The target was the intracellular proteinase inhibitor of Salisediminibacterium halotolerans, or possibly one domain of it.

Target sequence: MRRLLDLVILTFFLTACGEAEENYEKQKSGTLEHEGLLMETKIEHRDDETEISIQVTNKSDHPESFTISDGHAFDIRLLDEKGNVQYDFAEGKMFTQAVITEELESDETHEWTETLPADVYRNEKIAAAEVTVRIDEWRGNAVTDDDLRIEKPWDL

Starting 90-residue minibinder: GGTSPLPSKDGKYIYRLEADDNGNVNLSLFDRESGKQLPVEDTAEAKALLALAEAFVNGEPLPKDEISEYELTITPNAIEVKPLSESALQ

In silico complex, binder last:
Amino acid sequence: MRRLLDLVILTFFLTACGEAEENYEKQKSGTLEHEGLLMETKIEHRDDETEISIQVTNKSDHPESFTISDGHAFDIRLLDEKGNVQYDFAEGKMFTQAVITEELESDETHEWTETLPADVYRNEKIAAAEVTVRIDEWRGNAVTDDDLRIEKPWDL
Amino acid sequence: GGTSPLPSKDGKYIYRLEADDNGNVNLSLFDRESGKQLPVEDTAEAKALLALAEAFVNGEPLPKDEISEYELTITPNAIEVKPLSESALQ
Repeated sequence: MRRLLDLVILTFFLTACGEAEENYEKQKSGTLEHEGLLMETKIEHRDDETEISIQVTNKSDHPESFTISDGHAFDIRLLDEKGNVQYDFAEGKMFTQAVITEELESDETHEWTETLPADVYRNEKIAAAEVTVRIDEWRGNAVTDDDLRIEKPWDL
Repeated sequence: GGTSPLPSKDGKYIYRLEADDNGNVNLSLFDRESGKQLPVEDTAEAKALLALAEAFVNGEPLPKDEISEYELTITPNAIEVKPLSESALQ
């Protein structure tokens, strides 16, 4: 099928209504791939807390590395139905300033887990979690927050 | 990043600590009633908060003095300082 040529052309969307639709479906699934790095977000709701799992997996066939500039490796924002931020993981925190470099073997996964007590969300009509992995470099190329950001439905 | 507003032990002031990208931590002091920013006072409480935050963000051994007036959440990557609910009541 000619999907590879069409995908390359569509990847350079200037007006990109199709790009917006494709990103929405990827965000609903909680997965995103950037240059062979697979990002996956899972949300598990419990009685008095919600656990958010954030995974990055090296989908290339050789070892690769990523660099994180400080302790602020990820972000989580809870959004209401209007898109207003009702919870911001980074608010009220100070992070370490140490640069971290990690190496992932082929198909190796690095995971972060965050648990939110129910009182940060139970009184709000949360519609989605916006999760960002804040990697500065992957495979020697700069990465921005927009490259590794997923908005996943809250479904509570 | 920085802390949420932290009431002083005597309830008269609000502290805020903010870390910059170079590992410097700044402490700001406010009058709790008016909200007006004041010159930083050299109090044992402010020194303890500042010393803790500076050590943490720079990856240094944490001060042994305990800060019992605040709730501390410390992970390998982040520190969050919050008022104790009982000690914050006025």

The site was a short target strand, Lys93, Met94 and Phe95, flanked by loop residues Phe89 to Gly92 on one side and Thr96 and Gln97 on the other, with Gly71 nearby. In the starting design, the binder's Ile79 paired backbones with target Met94, while its Thr3, Leu17, Ala19 and Ala53 gathered around that methionine.

All structures and changes in binding described here came from computer prediction, and none was measured at the bench. Each mutant of the binder was built on the best design so far, the incumbent, and compared with it.

The first mutant, G1A with E80V, ranked about level with the start and was not kept. The binder's strand residue Glu80 had formed a salt bridge with target Lys93, whereas valine could only rest against it. The pose shifted, and the binder's Gly2 lost its backbone bonds while Ala1 and Pro5 made new ones to target Gln97 and Gly92, respectively. Gains may have offset losses.

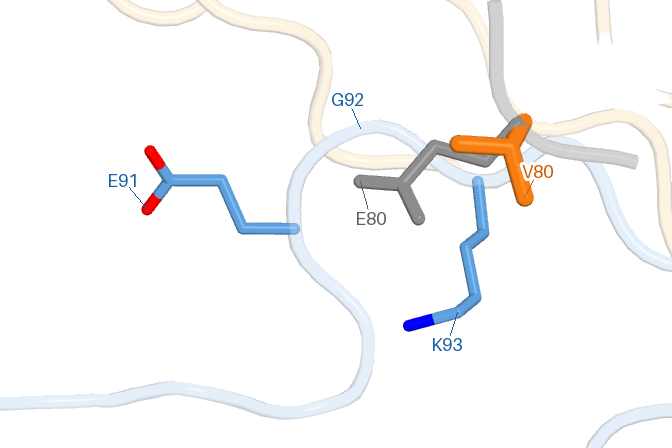
E80V beside target Glu91, Gly92 and Lys93, with the old side chain gray, the new one orange and the target's residues blue. Throughout, dashed lines are the polar contacts of just the one model drawn; the discussion ignores those that don't recur across predictions.

G2F with A78F came out ahead in the prediction and became the incumbent. In the binder's opening loop, Phe2 traded glycine's backbone bonds to target Gly92 and Lys93 for packing against Met94 and Gln97. On the strand, Phe78 reached target Lys93 as well as Phe95, which alanine had already touched. The pose shifted, taking the binder's Leu17, Ala19 and Ala53 off Met94 and bringing its Ser4 in. The rings probably buried more nonpolar surface, though neither was tested alone.

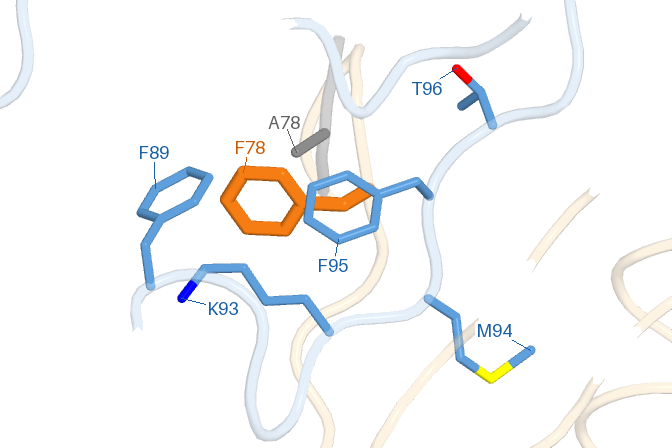
A78F among target Phe89, Lys93, Met94, Phe95 and Thr96.

The pair L52V and N77T ranked worse. In the binder's helix, Val52 still touched target Met94, as leucine had. Thr77, in a loop, kept the backbone pairing with target Thr96 and added contact with Gly71, but lost a further bond to Thr96. That loss, or a looser fit of the shorter valine, could have been responsible.

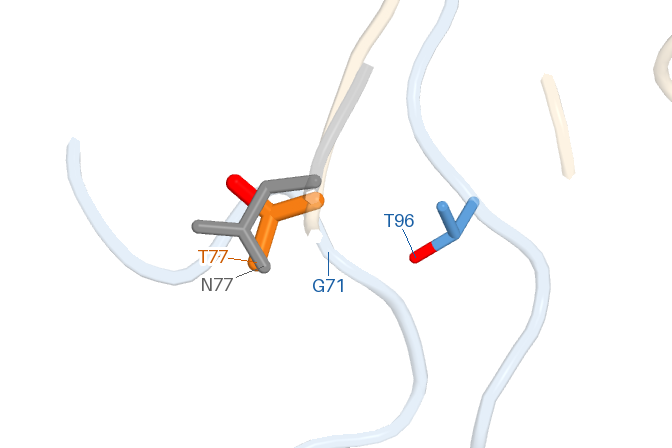
N77T next to target Gly71 and Thr96.

With F78V and V81Q, the design fell far behind in the prediction. The binder's Phe78 had lain against target Lys93 and Phe95, and its Val81 had touched Met94 and paired backbones with Gly92. The binder adopted a different pose in which neither replacement held a steady contact. Shrinking one nonpolar side chain and making another polar plausibly undermined this strand.

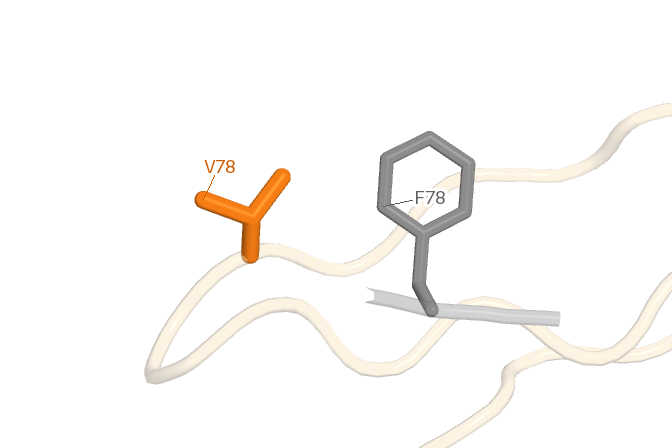
F78V, with the old binder laid onto the new pose and no target residue close enough to draw.

N77I with E80S came out behind. Ile77 retained the backbone pairing with target Thr96 but dropped asparagine's additional bond to it. Ser80 only grazed target Gly92 and Lys93, where the longer glutamate had packed against the lysine. Either loss may have mattered.

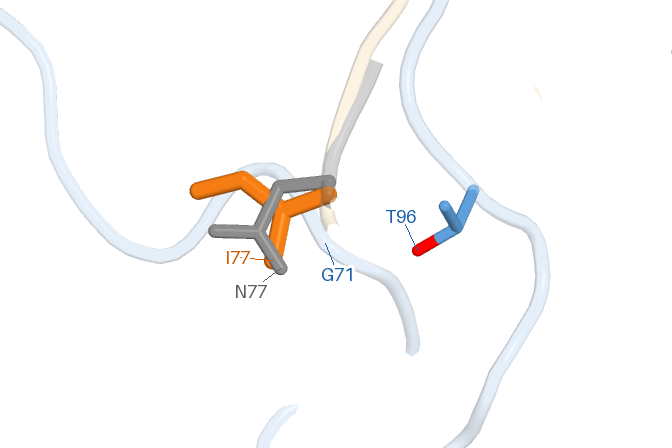
N77I beside target Gly71 and Thr96.

S4L and S34D together ranked far worse, and no reliable binding pose emerged. The binder's strand residue Ser4 had touched target Met94 and hydrogen-bonded to the backbone of Lys93. Leucine is bulkier and has no hydroxyl to make that bond. Position 34, in a loop, had no lasting target contact, so Ser4 offered the more direct explanation, though an unproven one.

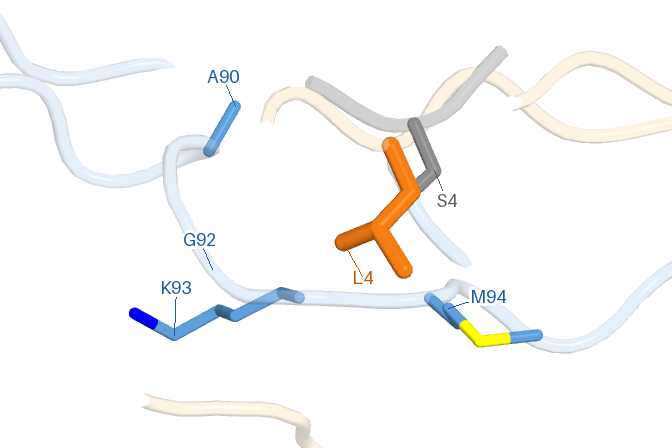
S4L laid onto the earlier design's pose, near target Ala90, Gly92, Lys93 and Met94.

G1Y with N77T left the ranking essentially unchanged, and the incumbent stayed. Tyr1 merely brushed target Gln97, much as glycine had, so its ring found little to cover. This time Thr77 preserved the bonding to target Thr96 while touching Gly71. Threonine therefore seemed tolerable, which cast suspicion on L52V in the earlier pairing.

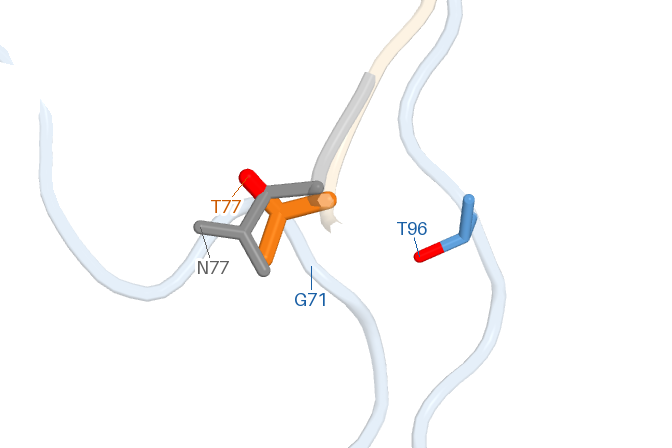
N77T with target Gly71 and Thr96.

The mutant carrying R32M and F56Y came out far behind, without a dependable pose. The binder's loop residue Arg32 had formed a salt bridge with target Glu91, which neutral methionine cannot do. Its helix residue Phe56 had packed against target Met94, Phe95 and Thr96, where tyrosine's hydroxyl might have been crowded or buried without a partner.

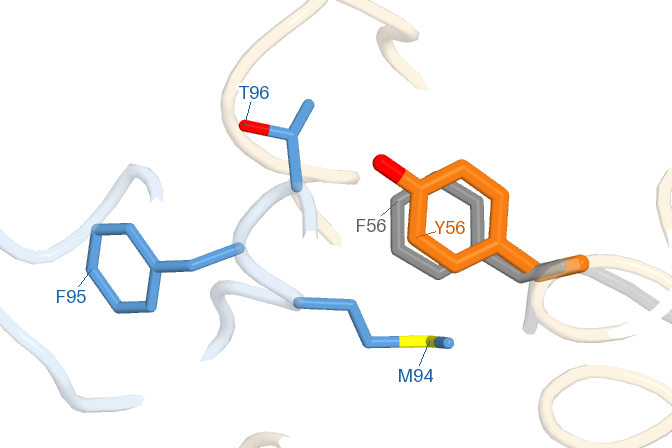
F56Y laid onto the earlier design's pose, against target Met94, Phe95 and Thr96.

R32E with E80M also ranked far worse. Reversing the charge at binder position 32 abolished the salt bridge to target Glu91. Met80 packed against target Lys93 as glutamate had, and new contacts by the binder's Ala53 and Phe78 did not compensate. The likeliest cause was replacing attraction to Glu91 with a like charge.

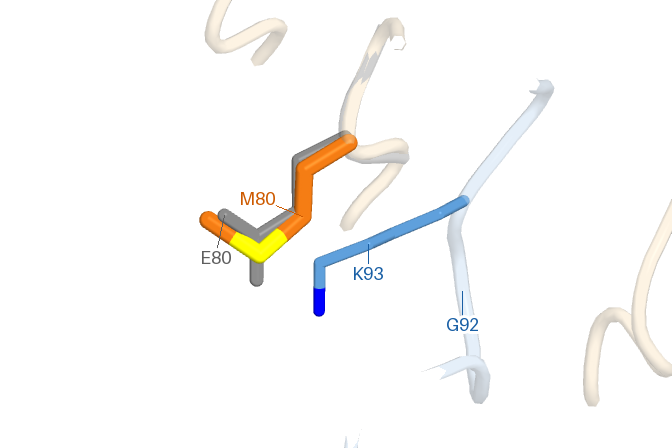
E80M alongside target Gly92 and Lys93.

Combining P7K with S34D put the design far behind in the prediction. The binder's strand residue Pro7 had rested on target Glu91, but lysine hardly reached it despite its complementary charge. Neighboring Leu6 also lost contact with target Lys93. Proline's rigidity may have positioned this segment, although Asp34, which made no steady contact, had now appeared in two poorly ranked mutants.

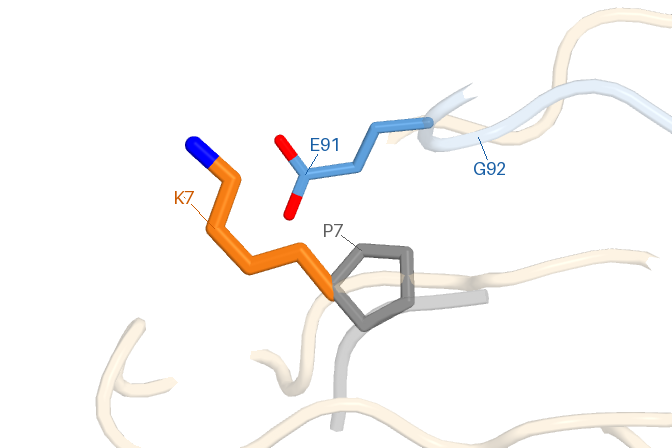
P7K near target Glu91 and Gly92.

For L6N with E33D, the ranking was far worse and the pose uncertain. The binder's Leu6 had spanned target Gly92, Lys93 and Met94, while its loop residue Glu33 had no steady partner. Asparagine, shorter and polar, was probably a poor substitute for leucine's hydrocarbon surface.

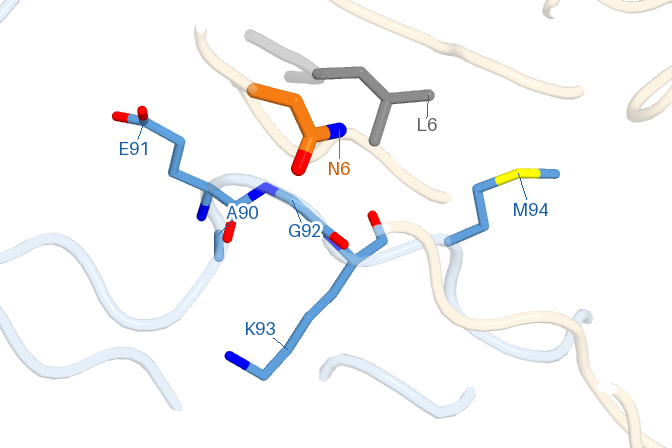
L6N laid onto the earlier design's pose, by target Glu91, Gly92, Lys93 and Met94.

A19I with E80K came out behind. On the binder's second strand, Ile19 packed against target Gln97, which alanine had only skimmed. Lys80 still lay against target Lys93, but this put two positive charges together, and their repulsion may have outweighed the added packing.

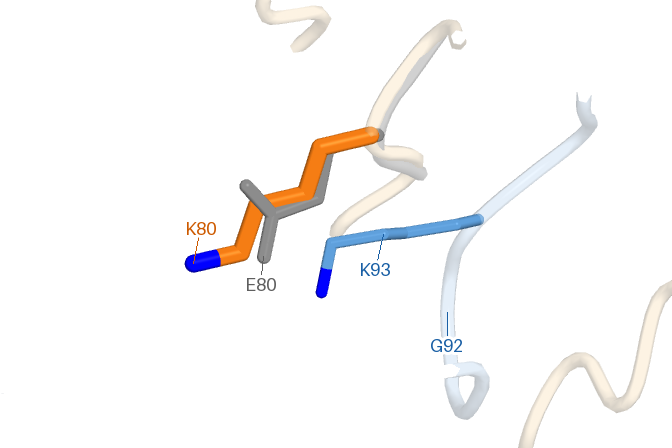
E80K beside target Gly92 and Lys93.

The prediction placed L6F with F56I far behind and gave no trustworthy pose. Both positions stayed hydrophobic but changed shape. A rigid ring replaced the binder's Leu6, which had lain along target Gly92 to Met94, and a smaller branched side chain replaced its Phe56, which had covered Met94 to Thr96. Hydrophobicity alone was apparently insufficient at one or both positions.

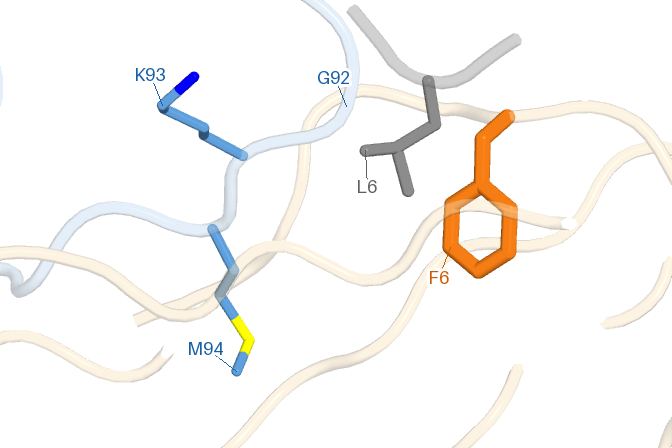
L6F with target Gly92, Lys93 and Met94.

K36E with F78G ranked far worse and yielded no convincing pose. The binder's loop residue Lys36 had made no steady target contact. Glycine at 78, however, removed the ring that had met target Lys93 and Phe95, and glycine also tends to destabilize strands, making it the likelier culprit.

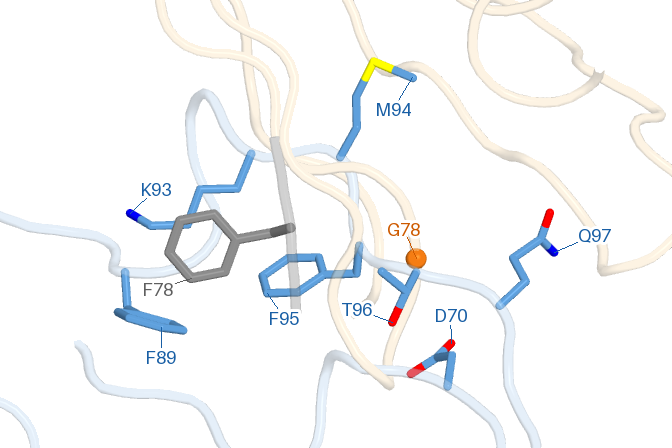
F78G laid onto the earlier design's pose, among target Phe89, Lys93, Met94, Phe95 and Thr96.

L52A with F78V likewise came out far behind, with the binder's placement unresolved. The mutations trimmed the binder's leucine that had touched target Met94 and its ring that had touched Lys93 and Phe95. Valine suits strands well, so lost packing seemed a better common explanation for the position 78 mutants than strand stability, although each carried a second mutation.

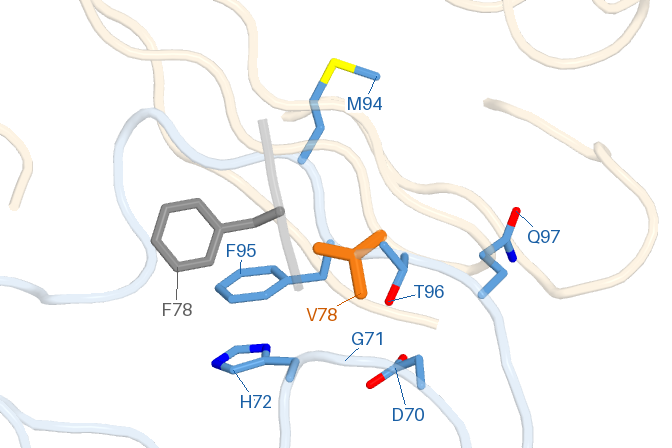
F78V laid onto the earlier design's pose, near target Met94, Phe95, Thr96 and Gln97.

When N77Y was paired with V81E, the design ranked far worse. The binder's Asn77 and Val81 had secured opposite ends of the pairing, at target Thr96 and Gly92. The binder moved to another pose, and both positions lost steady contact. Tyrosine may have been too bulky, or a charge unwelcome beside target Met94.

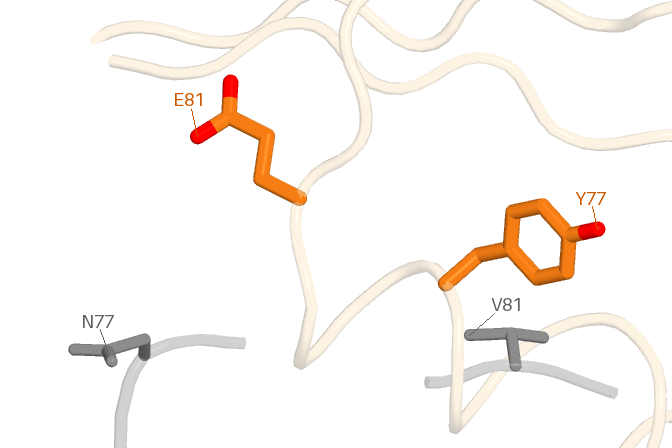
N77Y and V81E, with the old binder laid onto the new pose and no target residue near enough to draw.

L6E with P7I fell far behind in the prediction, with no credible pose. Glutamate put a charge where the binder's Leu6 had packed along target Gly92 to Met94, and isoleucine removed the proline that had met Glu91. Like the earlier mutants at these positions, this suggested a need for a close fit of both shape and chemistry.

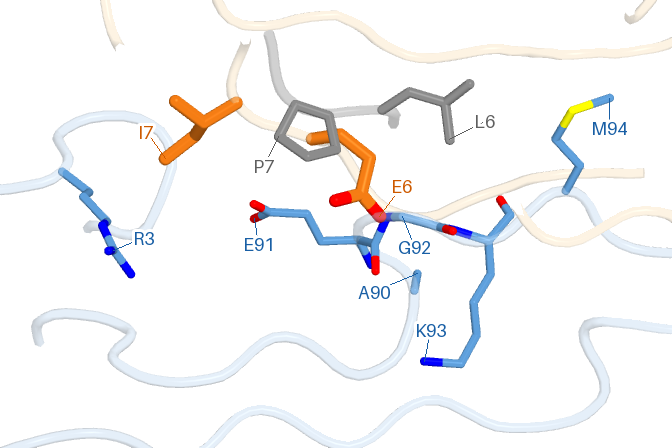
L6E and P7I laid onto the earlier design's pose, by target Glu91, Gly92, Lys93 and Met94.

P5Q with N77D came out ahead in the prediction and became the incumbent. Gln5 kept proline's backbone bond to target Gly92 but gave up its packing on Ala90. Asp77, nearly identical to asparagine in shape, preserved the bonding to target Thr96 and added contact with Gly71. The binder's Phe78 now reached target Phe89, while its Leu6 left Met94. Small adjustments in fit may have helped, but the contacts did not clearly explain the gain or assign it to either mutation.

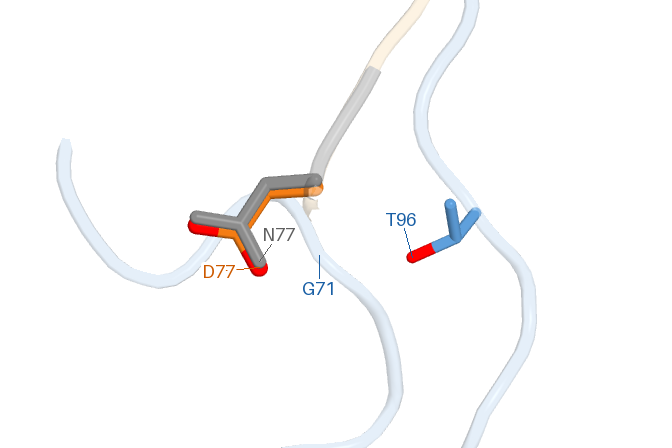
N77D next to target Gly71 and Thr96.

That mutant was the best overall. Carrying G2F, P5Q, N77D and A78F, it ranked far better than the start and had a confidently predicted interface.

Final sequence: GFTSQLPSKDGKYIYRLEADDNGNVNLSLFDRESGKQLPVEDTAEAKALLALAEAFVNGEPLPKDEISEYELTITPDFIEVKPLSESALQ

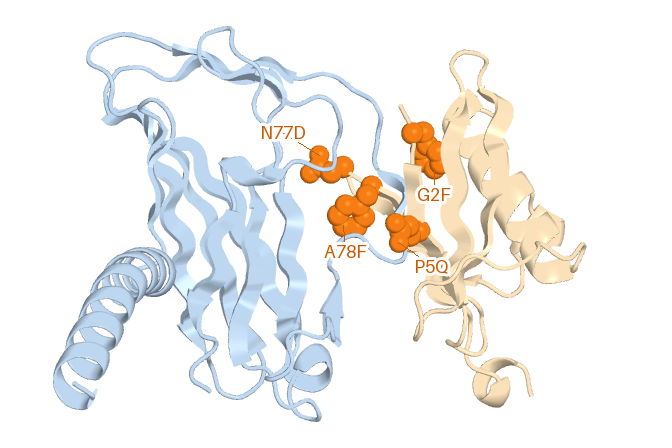
The whole final complex, with the target pale blue, the binder pale orange and side chains that differ from the start as orange spheres.

Taken together, the predictions favored a binder that paired backbones with the target's exposed strand and enclosed Met94. Binder positions 77, 79 and 81 bonded to target Thr96, Met94 and Gly92, respectively, while Gln5 and the Ser4 hydroxyl held the backbone of Gly92 and Lys93. The binder's Phe2, Leu52, Phe56, Ile79 and Val81 supplied nonpolar cover for Met94. The favored design also had an aromatic ring at 78 against target Phe89, Lys93 and Phe95, and leucine at 6 followed by proline at 7.

At the edges, the predictions favored a positive Arg32 opposite target Glu91 and a compact polar residue at 77. Glu80 formed a salt bridge with target Lys93 in the final model, though an early mutant with valine there had ranked level. The changes to avoid were shrinking positions 52 or 78, reshaping 6 or 56, putting bulk at 4 or 77, making 81 polar, and setting like charges against the target's Glu91 or Lys93. Because mutations always came in pairs, each of these preferences remained an inference.